# Designing a minibinder against DMC1

The target is the meiotic recombination protein DMC1 from Leotiomycetes: MSAPLPGGFLPSPLPSPTPSTPSISSPHTHTSLPHPRPRPLRPGSGREETTRRWVENALLKVSRRYVKKFQPVEMRGDGGGAEARGYERMGDVCRDLGEVVDVLWRSGTPSLQIPYLFNIALAVSTYLPAFPAAPGATFELLGKMDHALASLLGGKDMASGEALPGLEEEGSGMSRTDMVRCKSIVEQTRVVVVEVMGREGEVEDEGSMATVTEDDGTDGGDMQMGWDEEEPELHNMDVAKVYENTIVRLDEALNRGTAYDVGASS

The starting binder has 80 residues: MNYFLIKILRILLMAIVFLIGPGSPPSEFKFFFEFFDEFMDIHQAFNPLFSPKDILELLEAEDDDDDDDDEEIIFRRRRR

The two are predicted to dock like this:
């Protein structure tokens, strides 16, 4: 495996995302989240209001387009513009939500970031079951979410180690109530991702594998189940990384305080 | 004023989605969806969403001395 044949069809198991020089050789912004503003937005300022309003409207537009997916065709004929038919691919949902995450992160404002990132995380777990699996886009979005939430938990950018705007002296952007809520959302999301990624042995990844495996299966494999057993775990490994950094930090923070809610988790 | 409305609309949408699940909605919900969709058309016509580029420019513009009021960049579009 020394030279992972990129011809292995699937983008082999992670192109070594973090050798000791991850951000050096890449185009500076290879990390999933760019640098935020150096200072948080001022509470009550026009910039804060404009940003909050933008985020709210963007999330509303996503929700509306999601709901259109369930309307009968005759009702969709009057929808606006090109997206009158609603979302058809989870990749498009992830792209739209990722833009909101980028805005939130760039805002450098934990009081905006935390509640809306929770909203987005909950939305992801709600929307995922309604679409064919889209692992590439899903893991990319969840990587951004994990970066942001883990950093807010520790008060420092997880990748750079620098203090986050507005948290330089606090240590964490989340209250204990936030942490409990975050843990619930994150654990639910991991369950949903496992279910969605596992229920389709063949992901809609474009990579039609016309003749890849000698299993030949396409014709004799109408049942499909158990047919491609060798490949299903491709995504299970990536699923274990969903919110990995966030969960570790939550466990440390809550176990140290012996959160009364679950005590039994470990 | 309108962010309270936006919040309420988003909450209602998420509750509806949660109640319906991935299946198709019952026929009673069809009328609600028509109403809701028409209401949303009106709301979005009065509250056009700025592009992500515009909001990122607001956040990325050097926040130096006199640019704290750069919302004007975004508000320019609401002319007649």
């Amino acid at each position: 495996m020394s030279a992972p044949l990129p011809g292995g069809f699937l983008p082999s198991p992670l192109p070594s995302p973090t050798p000791s020089t991850p951000s050096i050789s890449s185009p500076h912004t290879h990390t999933s989240l760019p640098h935020p503003r150096p200072r948080p937005l001022r509470p009550g300022s026009g910039r804060e209001e404009t940003t909050r309003r933008w985020v709210e409207n963007a999330l509303l537009k996503v929700s509306r387009r999601y709901v259109k997916k369930f309307q009968p065709v005759e009702m969709r004929g009057d929808g606006g513009g090109a997206e009158a038919r609603g979302y058809e691919r989870m990749g498009d949902v992830c792209r739209d939500l990722g833009e909101v995450v980028d805005v939130l992160w760039r805002s450098g404002t934990p009081s905006l970031q935390i509640p809306y990132l929770f909203n987005i995380a909950l939305a992801v777990s709600t929307y995922l079951p309604a679409f064919p699996a889209a692992p590439g886009a899903t893991f990319e979005l969840l990587g951004k979410m994990d970066h942001a939430l883990a950093s807010l938990l520790g008060g420092k950018d997880m990748a750079s180690g620098e203090a986050l705007p507005g948290l330089e002296e606090e240590g964490s952007g989340m209250s204990r109530t936030d942490m409990v809520r975050c843990k619930s959302i994150v654990e639910q999301t991991r369950v949903v991702v496992v279910e969605v990624m596992g229920r389709e042995g063949e992901v809609e990844d474009e990579g039609s594998m016309a003749t890849v495996t000698e299993d030949d299966g396409t014709d004799g494999g109408d049942m499909q189940m158990g047919w491609d057993e060798e490949e299903p775990e491709l995504h299970n490994m990536d699923v274990a990384k969903v919110y990995e950094n966030t969960i570790v930090r939550l466990d440390e923070a809550l176990n140290r305080g012996t959160a009364y809610d679950v005590g039994a988790s470990s | 004023m309108n962010y309270f409305l936006i919040k309420i609309l988003r909450i209602l949408l998420m509750a509806i989605v949660f109640l319906i699940g991935p299946g198709s909605p019952p026929s009673e919900f069809k009328f609600f969806f028509e109403f809701f969709d028409e209401f949303m058309d009106i709301h979005q016509a009065f509250n056009p969403l700025f592009s992500p580029k515009d909001i990122l420019e607001l956040l990325e513009a050097e926040d130096d001395d006199d640019d704290d009021d750069d919302e004007e960049i975004i508000f320019r579009r609401r002319r007649r």

The site is largely helical and rich in arginine. Binder helices 1 and 2 lie along the target stretch from E56 to M75, while helix 3 meets target W54, V103 and R106. An acidic binder loop faces target R37, R39 and R47.

All structures and binding outcomes here are computed, and none is measured. Each mutant makes its changes to the incumbent, the best binder so far, and is judged against it.

## Mutant 1

What happens with K7E/P52K, in helices 1 and 3?

Prediction: Binding is expected to be much stronger, and this becomes the incumbent. The pose shifts. Position 7 leaves target E56 to touch L60 and hydrogen-bond with S63. Binder K52 gives up the proline's contact with target W54 but stays beside E99, where a positive charge plausibly helps. Either change could be responsible.

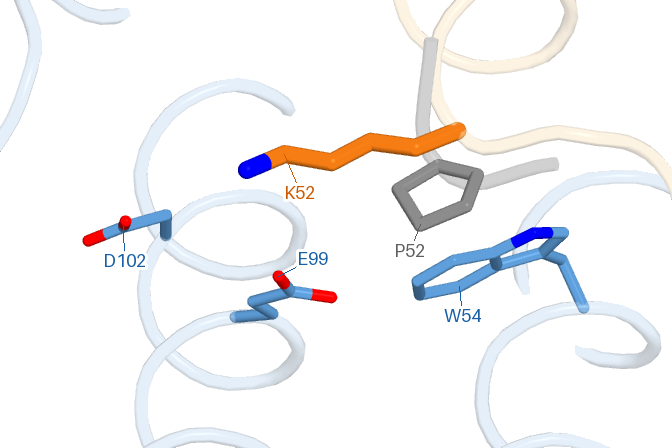
P52K near target W54, E99 and D102, with the old side chain gray, the new one orange and target residues blue. Each close-up shows one of several predicted models, with close polar atoms joined by dashes; the text goes by what most predictions agree on, which may be fewer bonds.

## Mutant 2

How does K30Y/S51D/E71D compare?

Prediction: It underperforms in silico. In helix 2, the tyrosine keeps target M75, adds P72 and hydrogen-bonds to E74. Binder position 51 still only grazes target W54, and 71 stays out of contact. Losing a positive charge beside target E74 may outweigh the new bond.

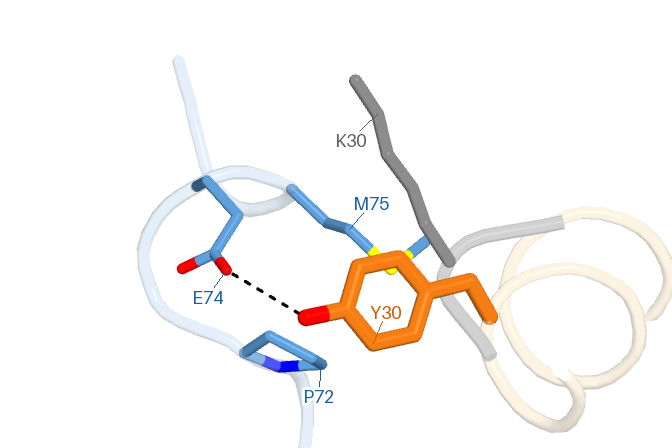
K30Y with target P72, E74 and M75.

## Mutant 3

What comes of V17M/D68S?

Prediction: The pair is expected to reduce affinity. Methionine in helix 1 rests on target F70 just as valine does, and binder loop position 68 has no lasting partner in either form. The contacts leave this loss unexplained.

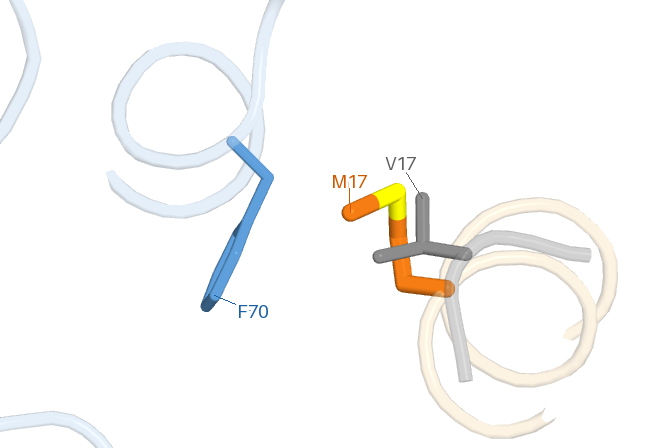
V17M beside target F70.

## Mutant 4

What is the effect of E7D/D64W?

Prediction: Modelled binding is weaker. Aspartate keeps the charge at position 7 but loses target L60 and S63, perhaps because it is too short. In the binder's acidic loop, tryptophan gives up a faint contact with target R42 and finds no replacement.

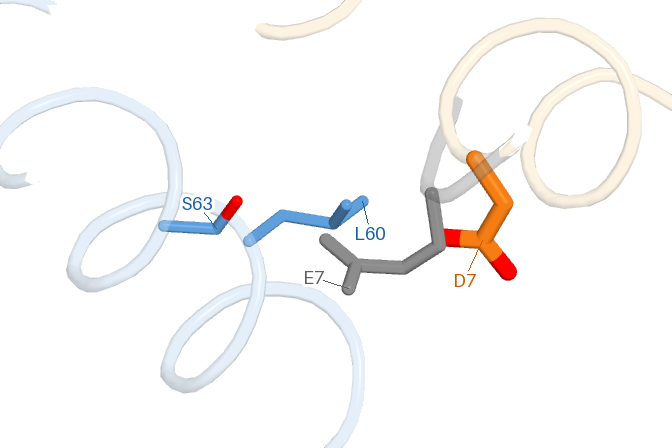
E7D with target L60 and S63.

## Mutant 5

How does I16A/K30M/L56M fare?

Prediction: It is predicted to bind better, and all three changes carry forward. The pose shifts again. Binder M30 trades target E74 and M75 for V67, F70 and Q71. Binder M56 keeps target R106 and adds P34, D102 and V103, while position 16 stays off the interface. Flexible, nonpolar methionines plausibly fit these partly hydrophobic patches, though neither is tested alone.

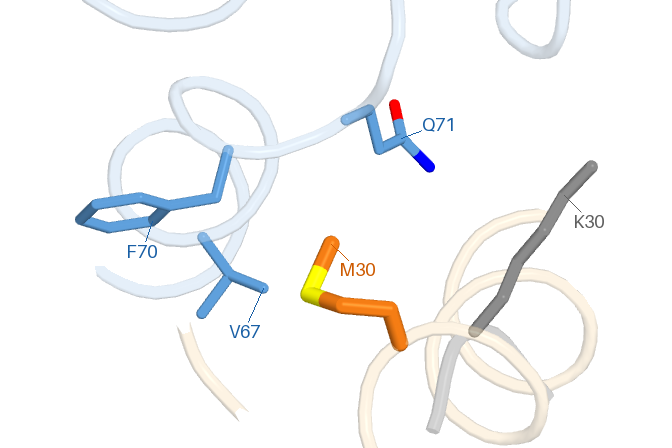
K30M with target V67, F70 and Q71, the old binder overlaid on the new pose.

## Mutant 6

What follows from R10K/M40L, in helices 1 and 2?

Prediction: The combination is predicted to be deleterious. Binder K10 keeps target L60 and hydrogen-bonds to N57, but loses the arginine's salt bridge with E56 and its contact with L59. Binder L40 holds target R64 but lets go of L60. Arginine's longer reach may matter even when charge is conserved.

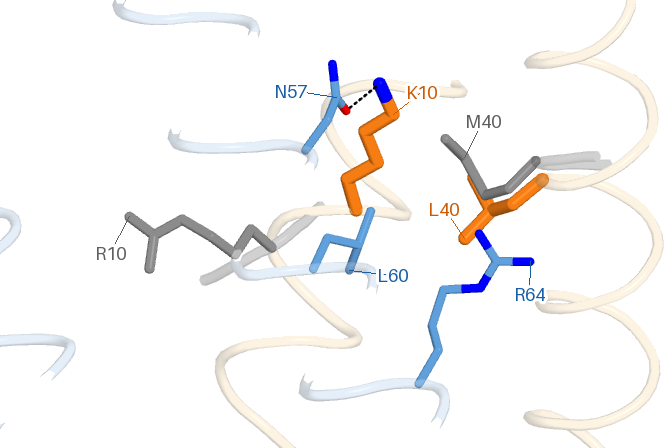
R10K/M40L with target N57, L60 and R64, the old binder overlaid on the new pose.

## Mutant 7

What does L5V/L13Y do in helix 1?

Prediction: This mutant is predicted to bind worse. Position 5 has no steady target contact. Binder Y13 adds target V67 to L60, S63 and R64, yet binder I6 loses target E56 and N57. The larger ring may displace the start of the helix.

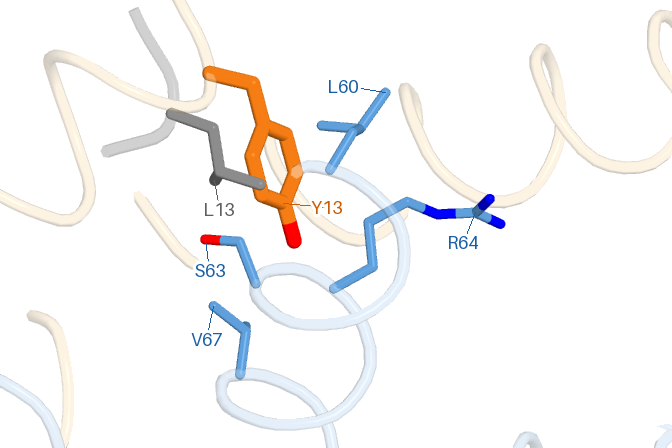
L13Y among target L60, S63, R64 and V67.

## Mutant 8

And L13Y/D65I?

Prediction: Predicted binding is weaker. The tyrosine again reaches target V67, and binder I6 again loses its partners. Isoleucine in the acidic loop also gives up a glancing contact with target R42.

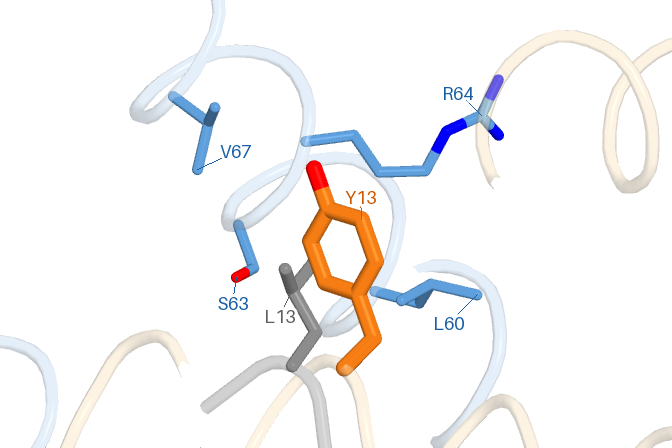
L13Y with target L60, S63, R64 and V67.

## Mutant 9

Where does M40L/N47T/I74V land?

Prediction: It is expected to reduce affinity sharply. Binder L40 keeps target R64 and loses L60, while binder I6 and E7 come away from target E56. Positions 47 and 74 have no stable target contact, so any effect from them is presumably indirect.

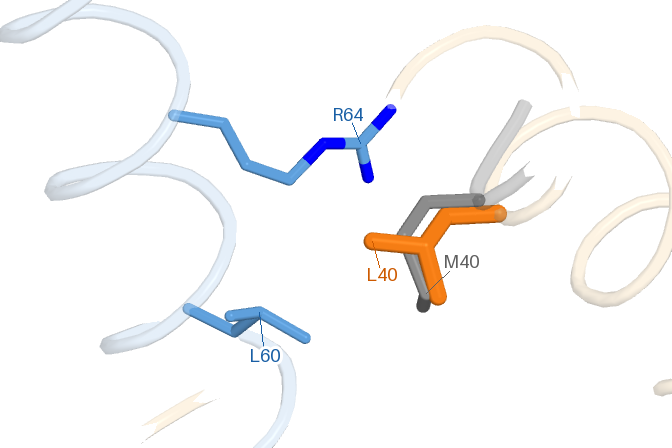
M40L beside target L60 and R64.

## Mutant 10

What about M40L/H43Y, both in helix 2?

Prediction: The pair is predicted to be neutral, and the incumbent stays. Here binder L40 retains both target L60 and R64, and position 43 remains off the interface. Leucine can apparently be tolerated, perhaps when the contact with L60 survives.

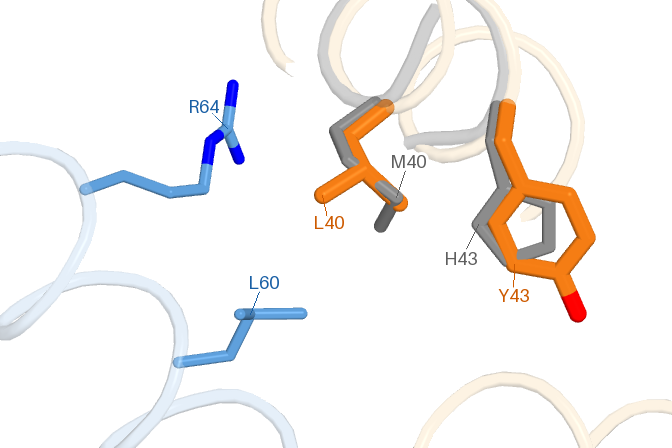
M40L/H43Y with target L60 and R64.

## Mutant 11

How does the binder respond to F33L/A61M?

Prediction: Modelled binding is far weaker. In helix 2, binder F33 spans target R64, V67 and K68, whereas leucine touches only V67. A broad ring probably covers the nonpolar stems of those basic residues better. Binder loop position 61 also loses its backbone hydrogen bond to target R37, while keeping the one to R47.

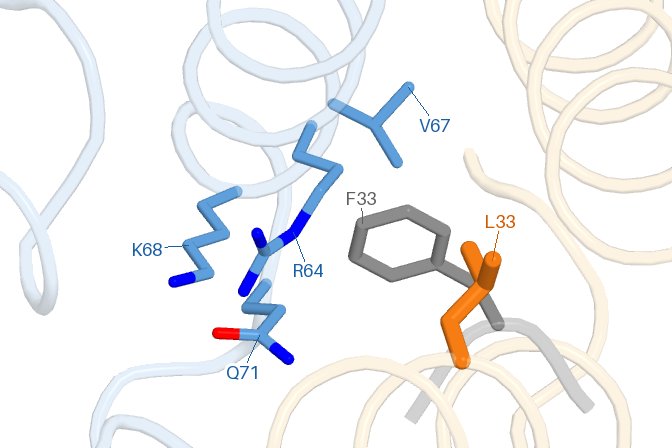
F33L with target R64, V67, K68 and Q71.

## Mutant 12

What does L13Y/I55M bring?

Prediction: It underperforms the incumbent in silico. In helix 3, binder M55 preserves the isoleucine's contacts with target T50, T51, W54 and V103. Binder Y13 again adds target V67 as the start of helix 1 loses contacts, making the tyrosine the likelier cause.

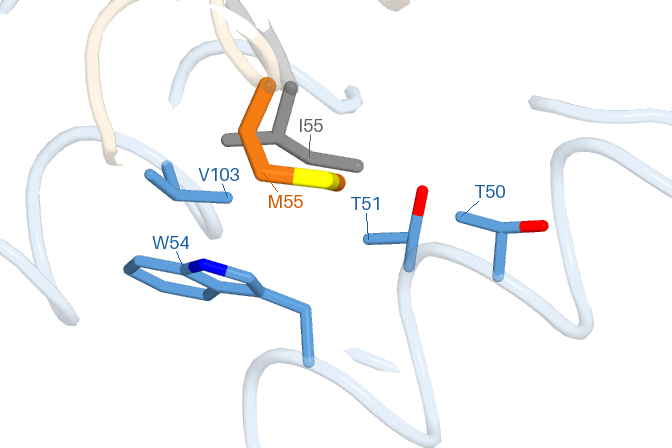
I55M among target T50, T51, W54 and V103.

## Mutant 13

What is the outcome of E7K/E60N?

Prediction: The pair is expected to enhance affinity, giving a new incumbent. In the current pose, binder E7 sits near target E56, so restoring lysine plausibly relieves repulsion. This suggests that the preferred charge depends on pose, or that P52K drove the gain in mutant 1. In helix 3, binder N60 replaces a salt bridge to target R106 with a hydrogen bond. The two effects cannot be separated.

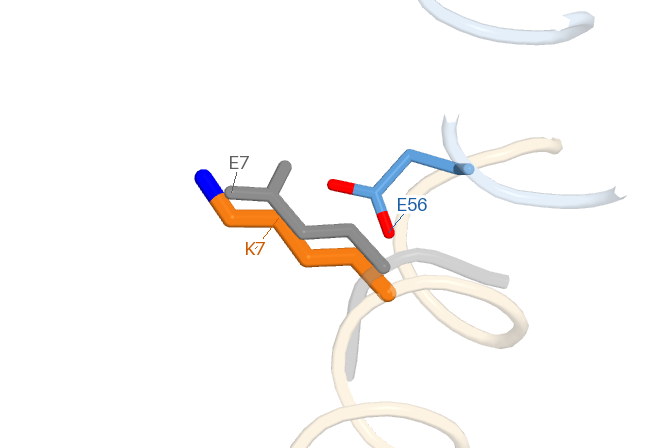
E7K beside target E56.

## Mutant 14

How does L13Y/D65I do on this background?

Prediction: It is predicted to be deleterious. Binder Y13 adds target L60 and V67, but binder K7 loses target E56, and binder R10 loses its salt bridge to that same glutamate. Position 65 has no steady partner before or after.

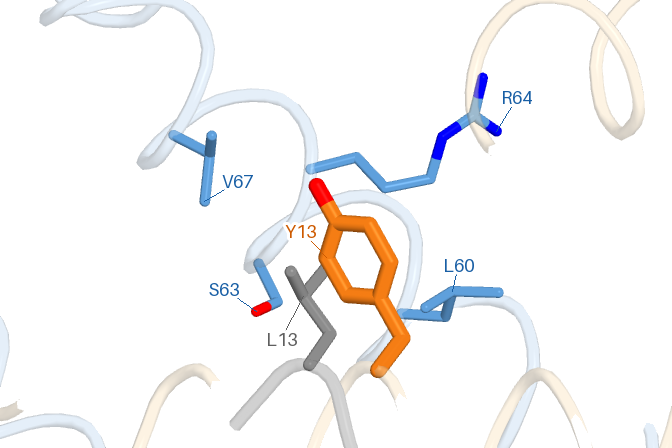
L13Y against target L60, S63, R64 and V67.

## Mutant 15

What results from N2I/L13Y?

Prediction: The mutant is predicted to bind much worse. Binder Y13 makes the same added contacts, while binder Y3 loses target R52 and R53, and binder K7 loses target E56. Position 2 stays off the interface, so the contacts do not explain why this drop is larger.

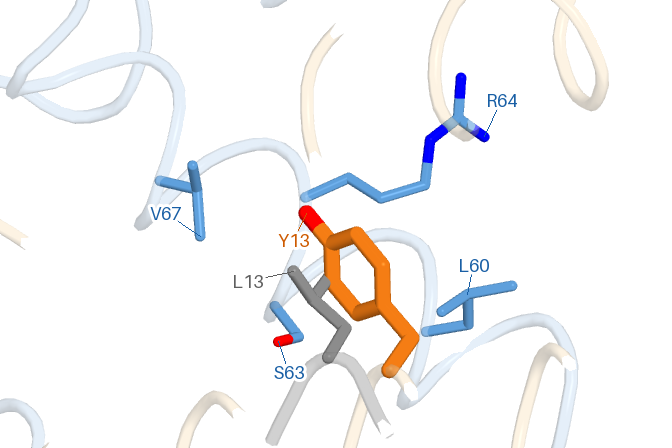
L13Y near target L60, S63, R64 and V67.

## Mutant 16

What do we get from L9R/I55V?

Prediction: A large loss of affinity is expected. Binder R9 touches target R53 and forms a salt bridge with E56, but the pose shifts, bringing binder R10 near the like charge of target R52. The smaller binder V55 keeps target T51 and W54 but loses T50 and V103. Both repulsion and poorer packing may contribute.

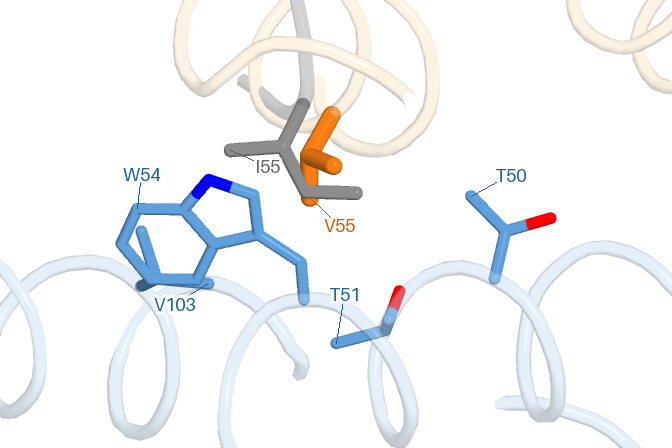
I55V with target T50, T51, W54 and V103.

## What this target wants

The best design is mutant 13: MNYFLIKILRILLMAAVFLIGPGSPPSEFMFFFEFFDEFMDIHQAFNPLFSKKDIMELLNAEDDDDDDDDEEIIFRRRRR

It differs from the start by I16A/K30M/P52K/L56M/E60N and is predicted to bind far better, with a confidently modelled interface.

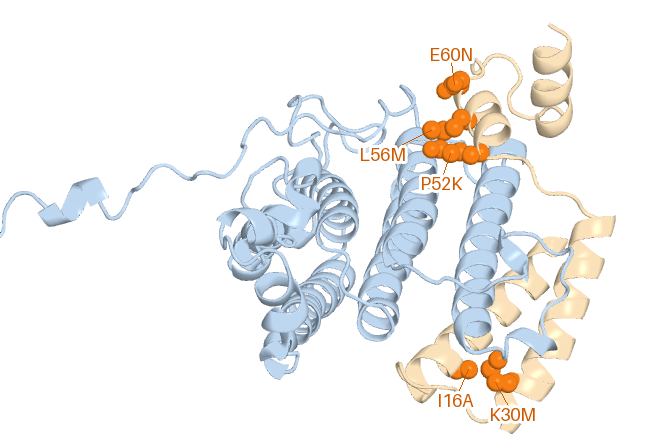
The final complex, with the target pale blue, the binder pale orange and side chains that differ from the start as orange spheres.

The predictions favor a helix 1 with binder K7 and R10 facing target E56, and leucine at 13. In helix 2, they favor methionine at 30 against target V67 and F70, an aromatic ring at 33, and a nonpolar residue at 40 that reaches target L60. Binder D37 and D41 supply salt bridges to target R64.

In helix 3, the favored design sets binder K52 by target E99 and D102, binder I55 and M56 against target V103, and binder N60 by target R106. Beyond it, binder D63 pairs with target R37, R39 and R47. These preferences are inferences, since every mutant combines changes and some positions are never varied.

The predictions argue most consistently against tyrosine at binder position 13, and more tentatively against arginine at 9 or shorter side chains at 10, 33 and 55. They do not favor an added contact that comes at the cost of helix 1's hold around target E56.